Client: The target is the copper-binding protein from Erythrobacter aureus: MTNARRFSPIFVATVTPASIATGTAKNGNDYAKMQGATVQQDGKADKTMTVMAFGDQHAEVADHLIEGQPVDLAVQYDGGSLKVIGLPRAKAA

The starting antibody Fv, numbered sequentially along each chain, is: VH: EVQLVQSGAEVKKPGSSVKVSCKASGGDTSLKTISWVRQAPGQGLEWMGGYKRVGDKRNYAQKFQGRVTITADESTSTAYMELSSLRSEDTAVYYCARRPPLYYDEGYYNGGQLAYWGQGTLVTVSS VL: DIQMTQSPSSLSASVGDRVTITCRASQSVDSELNWYQQKPGKAPKLLIYDASNLQSGVPSRFSGSGSGTDFTLTISSLQPEDFATYYCQQSYSVIRTFGQGTKLEIK

In silico complex, binder last:
């Protein structure tokens, strides 16, 4: 079922975590919750939001997440927060 | 794009061990995750286990717990699966597989899909 | 481990038919359900990820639907190259599991 998630396009943002809380959910998936993160997107005002990397997305990005240091992430709006889709990169020319 | 190249076929005796290699080349060769899947002749796919670099974590299907060990060497972009105490029912083609490395089309991305597969390694255990 | 049950185990259909294969999980896997096609002697090929997203390069006659425990793969107009075995696989748990497979034969 491709329902509500089809409304939330994936975009690239520069995310600077203020703090990072980590844990493991009941299904064994690890997560990193970036609380109070500064989210910067070209052409838009900066926002302060929670950004969440869960499961396989966590596996993809977690070693790039450092408190106070900006990182470019592919993200998608999920309720009042952002979820991490992965690391962005340009396609080979 | 990334390609997964596995070591060659092996013939083993019961009670021995086998170690199959899987080298990532082309594209993104980082071993952030890898999965191992086997298929006995005429049978379906069985997920054996997976490796996750962050936290140096391994998860194994209950059936293989205690007999399988998955390792990775980032310097050579090579993952390994070792299966011990071999029996004739371990005769199968063994695949390594992994998810797409990073960025996709718009839409959902769960990260657990296995988009890239090695060519498979036949392991024959003759009793 | 989460058990995945496919039905039917095999089916025969004619070119042009609409084909439906179902997959049931022993517990909710949300939308974290993937579908693969495998032809004899070949590695599996990803068709559908996250229940309903079409993998790049896969023909649009393939579609997926479902959430929770019940999922469906549909081929809207069967082609001769669709003769294969199809597998569902959940990725909700770090312990992934495949369904038993569905063998699709062309009449």
């Amino acid at each position: 079922m491709t329902n509500a998630r089809r409304f939330s396009p994936i975009f690239v943002a520069t995310v600077t975590p203020a703090s990072i809380a980590t844990g493991t959910a009941k299904n064994g998936n690890d997560y990193a919750k970036m609380q109070g993160a500064t989210v910067q997107q070209d052409g838009k005002a900066d926002k302060t939001m929670t950004v969440m990397a869960f499961g396989d997305q966590h596996a993809e990005v977690a070693d790039h997440l450092i408190e106070g240091q900006p990182v470019d992430l592919a993200v998608q709006y999920d309720g009042g927060s952002l979820k991490v889709i992965g690391l962005p990169r340009a396609k080979a020319a | 794009e990334v390609q997964l190249v596995q070591s060659g076929a092996e013939v083993k005796k019961p009670g021995s061990s086998v170690k199959v290699s899987c080298k990532a080349s082309g594209g993104d060769t980082s071993l952030k995750t890898i999965s191992w899947v086997r298929q006995a002749p005429g049978q379906g796919l069985e997920w054996m286990g997976g490796y996750k670099r962050v936290g140096d974590k391994r998860n194994y299907a209950q059936k293989f717990q205690g007999r399988v060990t998955i390792t990775a060497d980032e310097s050579t972009s090579t993952a390994y699966m070792e299966l011990s105490s071999l029996r004739s029912e371990d005769t199968a083609v063994y695949y390594c597989a992994r998810r797409p490395p990073l960025y996709y089309d718009e839409g959902y991305y769960n990260g657990g899909q296995l988009a890239y597969w090695g060519q498979g390694t036949l392991v024959t255990v003759s009793s | 481990d989460i058990q995945m049950t496919q039905s039917p185990s095999s089916l025969s259909a004619s070119v042009g038919d609409r084909v439906t294969i179902t997959c049931r999980a022993s517990q909710s896997v949300d939308s974290e359900l993937n579908w693969y096609q495998q032809k004899p002697g070949k590695a599996p090929k990803l068709l559908i990820y996250d229940a309903s997203n079409l993998q790049s390069g896969v023909p649009s006659r393939f579609s997926g639907s479902g959430s929770g425990t019940d999922f469906t793969l549909t081929i809207s107009s069967l082609q001769p190259e669709d003769f294969a075995t199809y597998y569902c696989q959940q990725s909700y748990s770090v312990i992934r599991t495949f369904g038993q497979g569905t063998k699709l034969e062309i009449k």

Consultant: None of these binders has been made or tested, so all structures and outcomes are predictions.

Client: The first trial is heavy-chain D28→E/T33→F. D28 has no stable contact, and T33 grazes target A59. Predicted gain, loss or no change?

Consultant: Loss, so the start remains the running best. No reliable pose emerges. Phenylalanine may be too bulky beside the target's helix, but neither mutation is isolated.

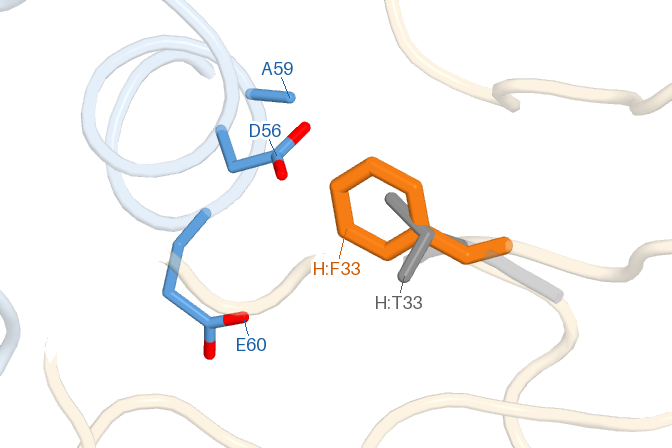
Heavy-chain T33→F near target D56, A59 and E60, with the old side chain gray, the new one orange and target residues blue. In every panel, a dashed line is a polar contact in that particular model; the discussion ignores those that don't recur across predictions.

Client: Next is heavy-chain K52→N/light-chain V94→T. K52 salt-bridges target D30, hydrogen-bonds to H58 and rests on A59. V94 pairs backbones with target N27 and lies against G28 and N29. Is stronger binding predicted?

Consultant: No, predicted binding weakens sharply, with no dependable pose. Neutral asparagine cannot replace lysine's salt bridge, which is one plausible cost.

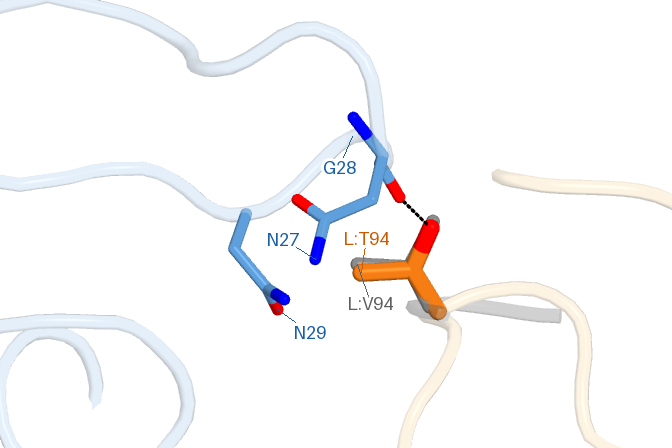
Light-chain V94→T beside target N27, G28 and N29.

Client: In heavy-chain P101→Y/G111→R, the proline skims target E60 and R89, the glycine target D56 and Q57. Is the modelled effect on affinity enhancing, neutral or detrimental?

Consultant: Neutral, so neither is kept. The pose shifts, Y101 settles against target E60, and R111 approaches the like-charged target K83. Hydrogen bonds form and break elsewhere, perhaps cancelling out.

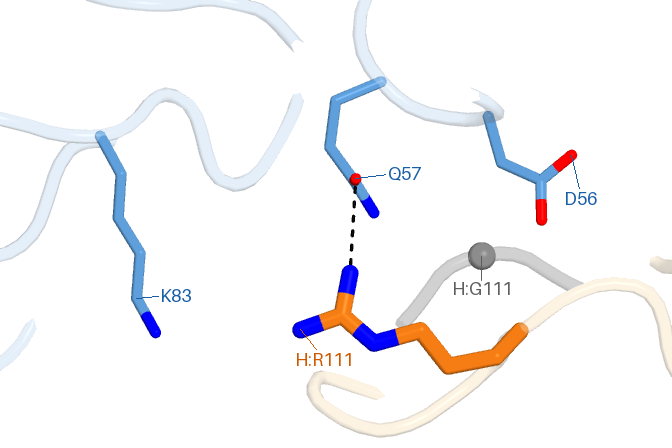
Heavy-chain G111→R with target D56, Q57 and K83.

Client: Light-chain S52→D/V94→Q changes a serine that brushes target T2 and the valine on target N27, G28 and N29. Is this variant expected to hold on as well as before?

Consultant: No, less well in the prediction, and its placement is uncertain. Long, polar glutamine may fit that stretch worse than compact valine, though the added aspartate could matter too.

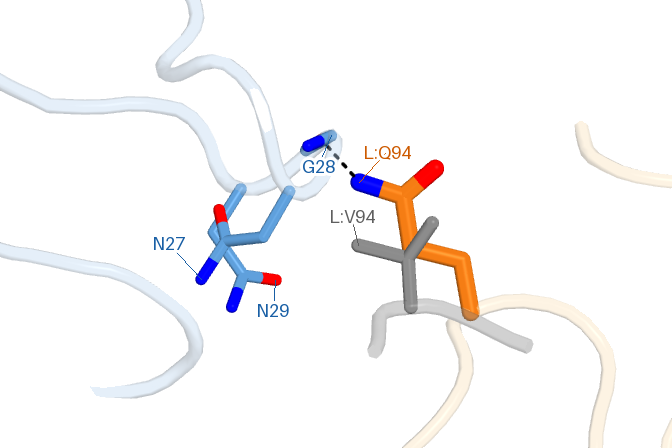
Light-chain V94→Q beside target N27, G28 and N29.

Client: With heavy-chain K57→H/Y109→H, the original lysine salt-bridges target D30, and the tyrosine's backbone hydrogen-bonds to target Q57. Tighter or looser predicted binding?

Consultant: Looser, with no trustworthy pose. Histidine is shorter than lysine and mostly uncharged, so it probably partners target D30 poorly.

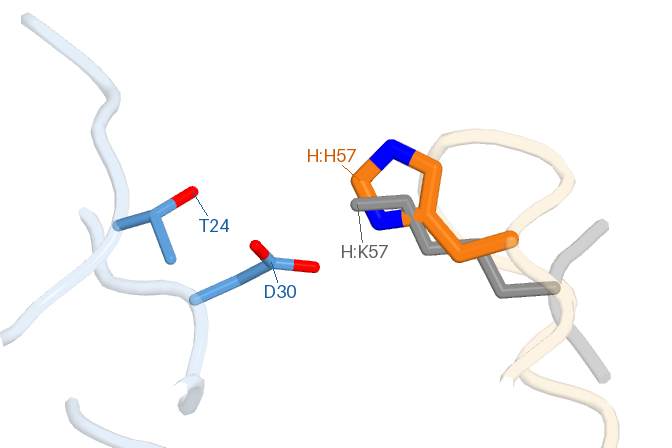
Heavy-chain K57→H near target T24 and D30.

Client: Now heavy-chain P101→H/G112→P. P101 skims target E60 and R89, and the G112 backbone hydrogen-bonds to target D56. Does this reduce computed binding?

Consultant: No, it increases it, giving a new running best. H101 lies against target E60, while P112, lacking an amide hydrogen, loses glycine's bond. Heavy-chain L102 and Y104 gain hydrogen bonds to target E60 and I10 respectively, and heavy-chain Y103 meets target L87. The CDR-H3 loop may be better seated overall.

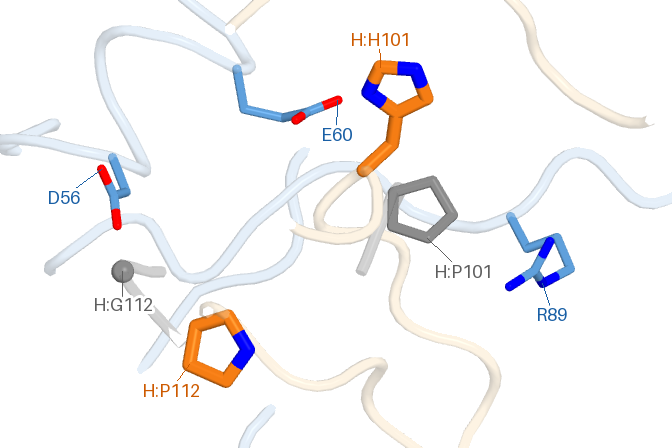
Heavy-chain P101→H/G112→P with target D56, E60 and R89.

Client: Heavy-chain K52→H/P112→R replaces the lysine bridging to target D30 and the proline grazing target D56. Predicted gain, loss or no change?

Consultant: A large loss, with no reliable pose. Both trials removing K52 fare badly, which casts suspicion on the missing charge.

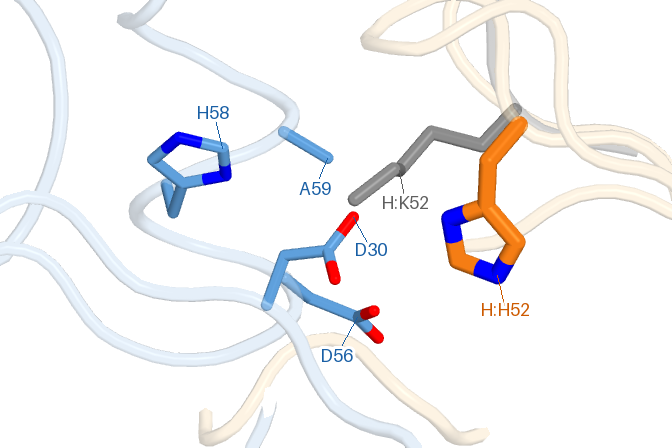
Heavy-chain K52→H among target D30, D56, H58 and A59.

Client: In heavy-chain K52→H/R53→N, the outgoing residues salt-bridge target D30 and D63 respectively. Is binding predicted to beat the running best?

Consultant: No, predicted binding weakens greatly. H52 only brushes target D56, and N53 target A59. Both bridges vanish, and new contacts elsewhere apparently cannot compensate.

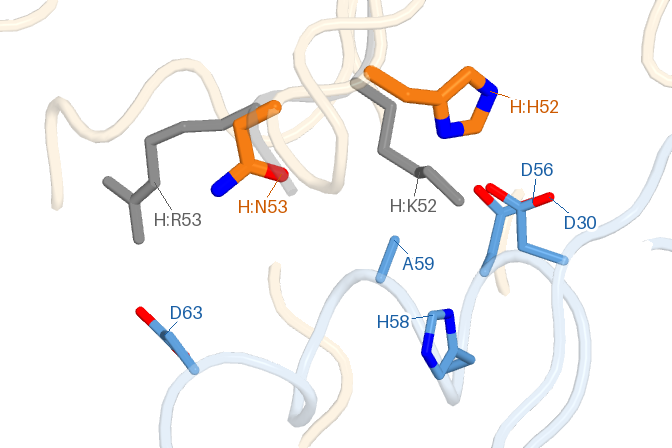
Heavy-chain K52→H/R53→N with target D30, D56, A59 and D63.

Client: Take heavy-chain P112→R/light-chain Y49→W. P112 grazes target D56, and Y49, in the framework, has no lasting contact. How would you classify the modelled effect?

Consultant: Enhancing, and both carry forward. R112 merely skims target D56 and Q57, and W49 has no stable contact, so the contacts don't explain it. Since arginine is tolerated here, heavy-chain K52→H looks the likelier culprit in their earlier pairing.

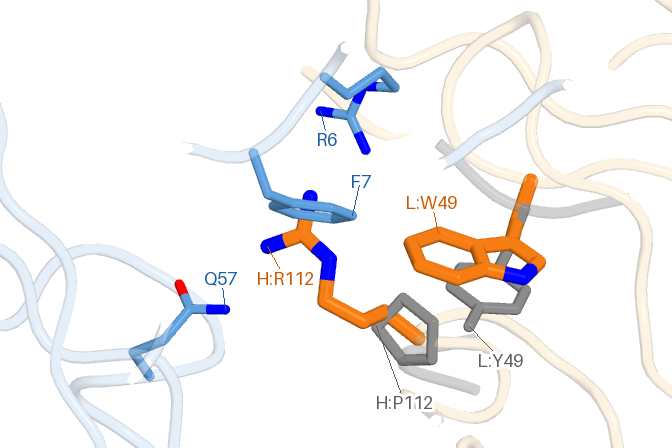
Heavy-chain P112→R/light-chain Y49→W with target R6, F7 and Q57.

Client: Next, heavy-chain R53→K/light-chain D50→H. R53 salt-bridges target D63, while D50 has no regular partner. Is the variant expected to hold on as well?

Consultant: No, its predicted hold is weaker. K53 hardly reaches target D63, H50 stays unengaged, and two hydrogen bonds go elsewhere, though heavy-chain E106 gains a bridge to target R89. Arginine's reach and forked tip may matter beyond its charge.

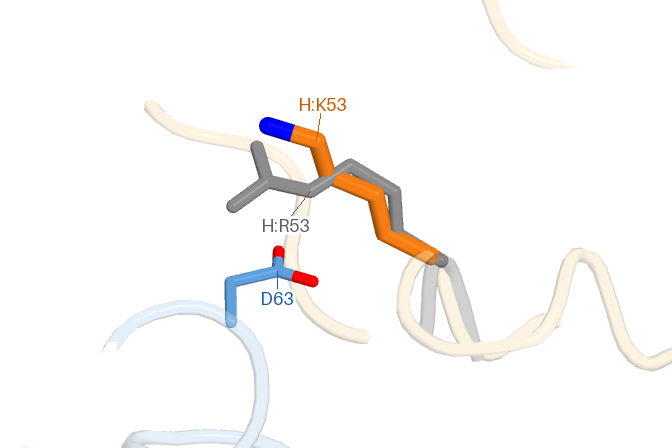
Heavy-chain R53→K beside target D63.

Client: In heavy-chain T33→I/R99→L, the threonine grazes target A59. The arginine salt-bridges target D56 and E60 and hydrogen-bonds to that aspartate's backbone. Tighter or looser in the prediction?

Consultant: Far looser. I33 presses against target D56 and A59, but L99 loses contact, the pose shifts, and heavy-chain K32 loses its bridge to target E60. Nonpolar packing seems a poor substitute for charge pairing on this acidic helix.

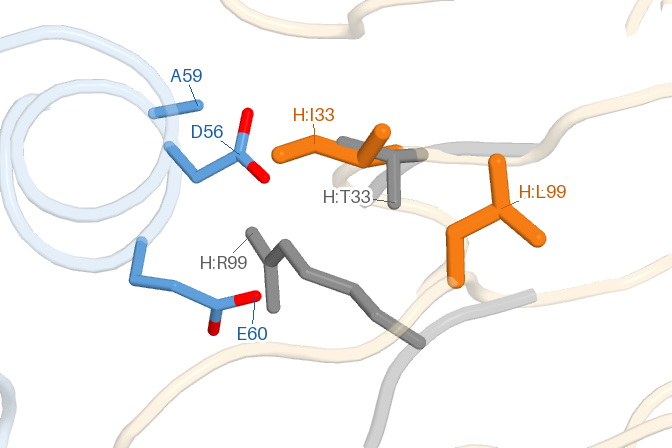
Heavy-chain T33→I/R99→L with target D56, A59 and E60.

Client: Now heavy-chain D56→S/L102→P. This aspartate has no stable contact. L102 lies against target D56, Q57 and E60, and its backbone hydrogen-bonds to target E60 and L87. Does the pair reduce predicted binding?

Consultant: Yes, severely, leaving no dependable pose. Proline cannot donate a backbone hydrogen bond and may distort the loop, making it the likelier cause.

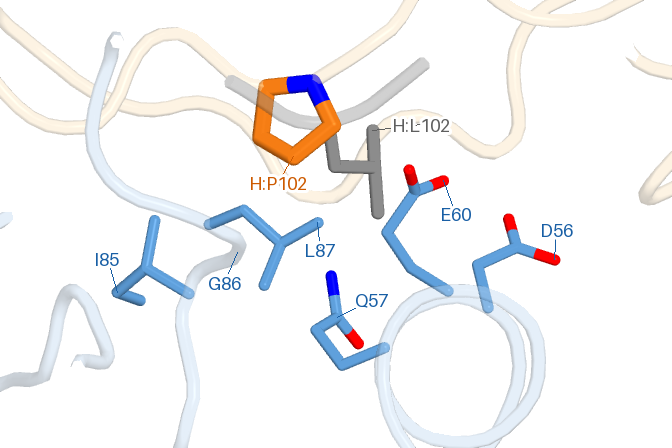
Heavy-chain L102→P, overlaid on the running best's pose, with target D56, Q57, E60 and L87.

Client: In heavy-chain Y108→K/light-chain S93→N, the tyrosine has no lasting contact, and the serine brushes target N27 and N29. Computed gain, loss or no change?

Consultant: Essentially no change, so neither is kept. K108 stays unengaged and N93 brushes target N27, suggesting neither contributes much.

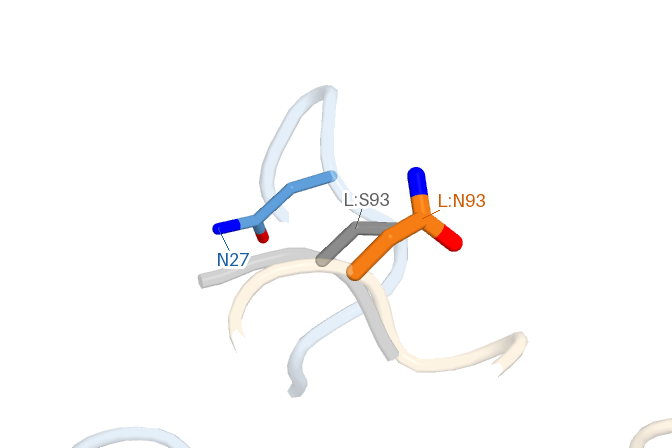
Light-chain S93→N beside target N27.

Client: Heavy-chain Y103→L/R112→P replaces a tyrosine resting on target L87 and R89 and an arginine skimming target D56 and Q57. Does stronger predicted binding result?

Consultant: Yes, and this becomes the running best. L103 stays on target L87, and P112 sits against target D56. Heavy-chain Y104 and D105 gain packing with target V12 and R89 respectively. Leucine suits its nonpolar neighbour and proline may steady the loop, but position 112 has changed both ways in improved designs, so credit is uncertain.

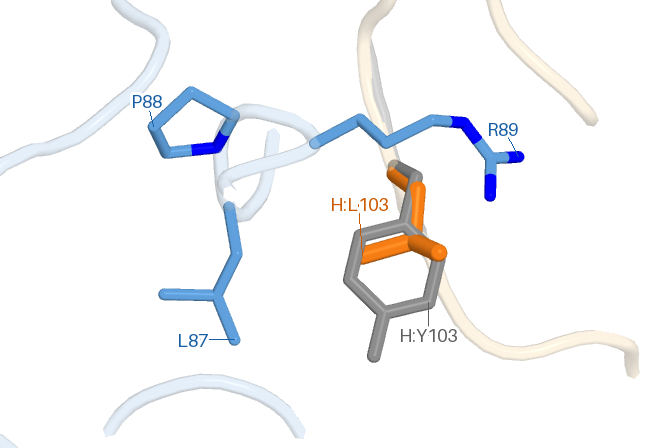
Heavy-chain Y103→L near target L87, P88 and R89.

Client: In heavy-chain H101→P/light-chain S93→A, the histidine now only grazes target E60, and the serine target N27 and N29. Is the predicted effect enhancing, neutral or detrimental?

Consultant: Enhancing, and both are kept. Their light contacts are unchanged, while heavy-chain L103 reaches target R89 and heavy-chain L102 loses its hydrogen bond to target E60. Proline may stiffen the loop, but the contacts offer no clear explanation.

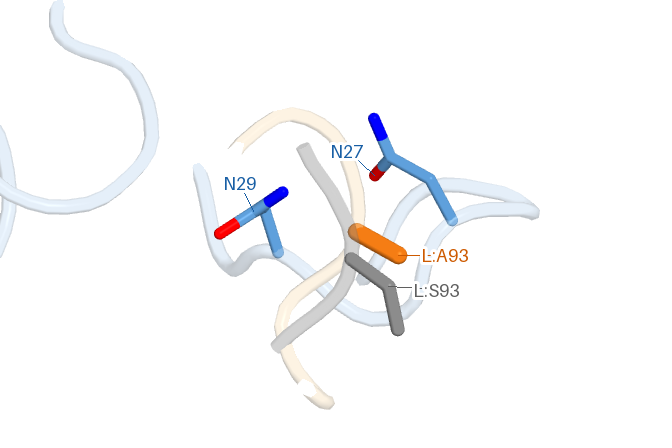
Light-chain S93→A beside target N27 and N29.

Client: Heavy-chain G55→R/light-chain S91→R changes two residues without stable contacts. Is the variant expected to hold on as well as before?

Consultant: No, it is predicted to hold less well. R55 salt-bridges target D30, but heavy-chain K52 loses its own bridge, and both it and heavy-chain K57 lose packing there. R91 finds no partner. R55 seems to displace residues already serving that aspartate.

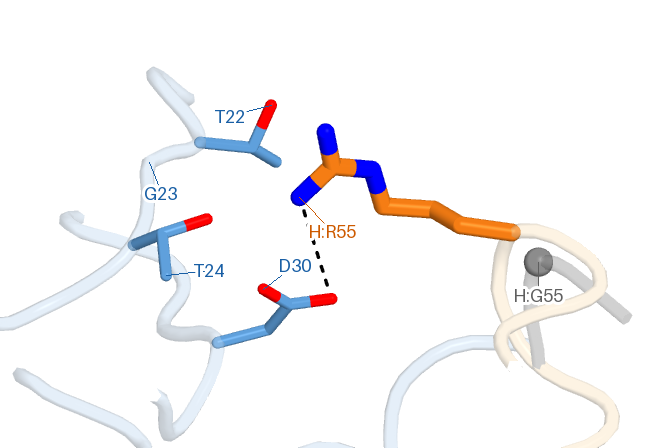
Heavy-chain G55→R with target T22, G23, T24 and D30.

Client: Which design is best overall?

Consultant: The one carrying heavy-chain Y103→L/G112→P and light-chain Y49→W/S93→A. Its modelled interface is confident, and it is predicted to bind far better than the start: VH: EVQLVQSGAEVKKPGSSVKVSCKASGGDTSLKTISWVRQAPGQGLEWMGGYKRVGDKRNYAQKFQGRVTITADESTSTAYMELSSLRSEDTAVYYCARRPPLLYDEGYYNGPQLAYWGQGTLVTVSS VL: DIQMTQSPSSLSASVGDRVTITCRASQSVDSELNWYQQKPGKAPKLLIWDASNLQSGVPSRFSGSGSGTDFTLTISSLQPEDFATYYCQQSYAVIRTFGQGTKLEIK

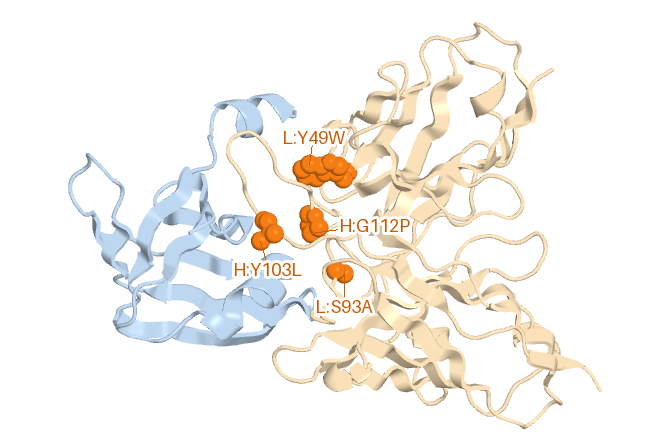
The whole final complex, target pale blue and binder pale orange, with side chains that differ from the start as orange spheres.

Client: What does this target want from a binder?

Consultant: The predictions favor well-placed positive side chains facing its acids. Heavy-chain K52 and K57 pair with target D30, heavy-chain R53 with target D63, and heavy-chain R99 with target D56 and E60, supported by light-chain R96 and heavy-chain K32.

They also favor nonpolar and aromatic packing with backbone hydrogen bonds. Heavy-chain L102, L103, Y104 and Y109 engage target I85, L87 and R89, with Y104 also covering target I10, V12 and A74. Acidic heavy-chain D105 pairs with target R89, while light-chain Y92 and compact V94 hold the stretch around target N27.

Because mutations come in pairs, individual blame is inferred. Still, the predictions argue against shortening or neutralizing the salt-bridging lysines and arginines, crowding target D30 with another cation, and placing proline at heavy-chain 102, bulk at heavy-chain 33 or a polar side chain at light-chain 94.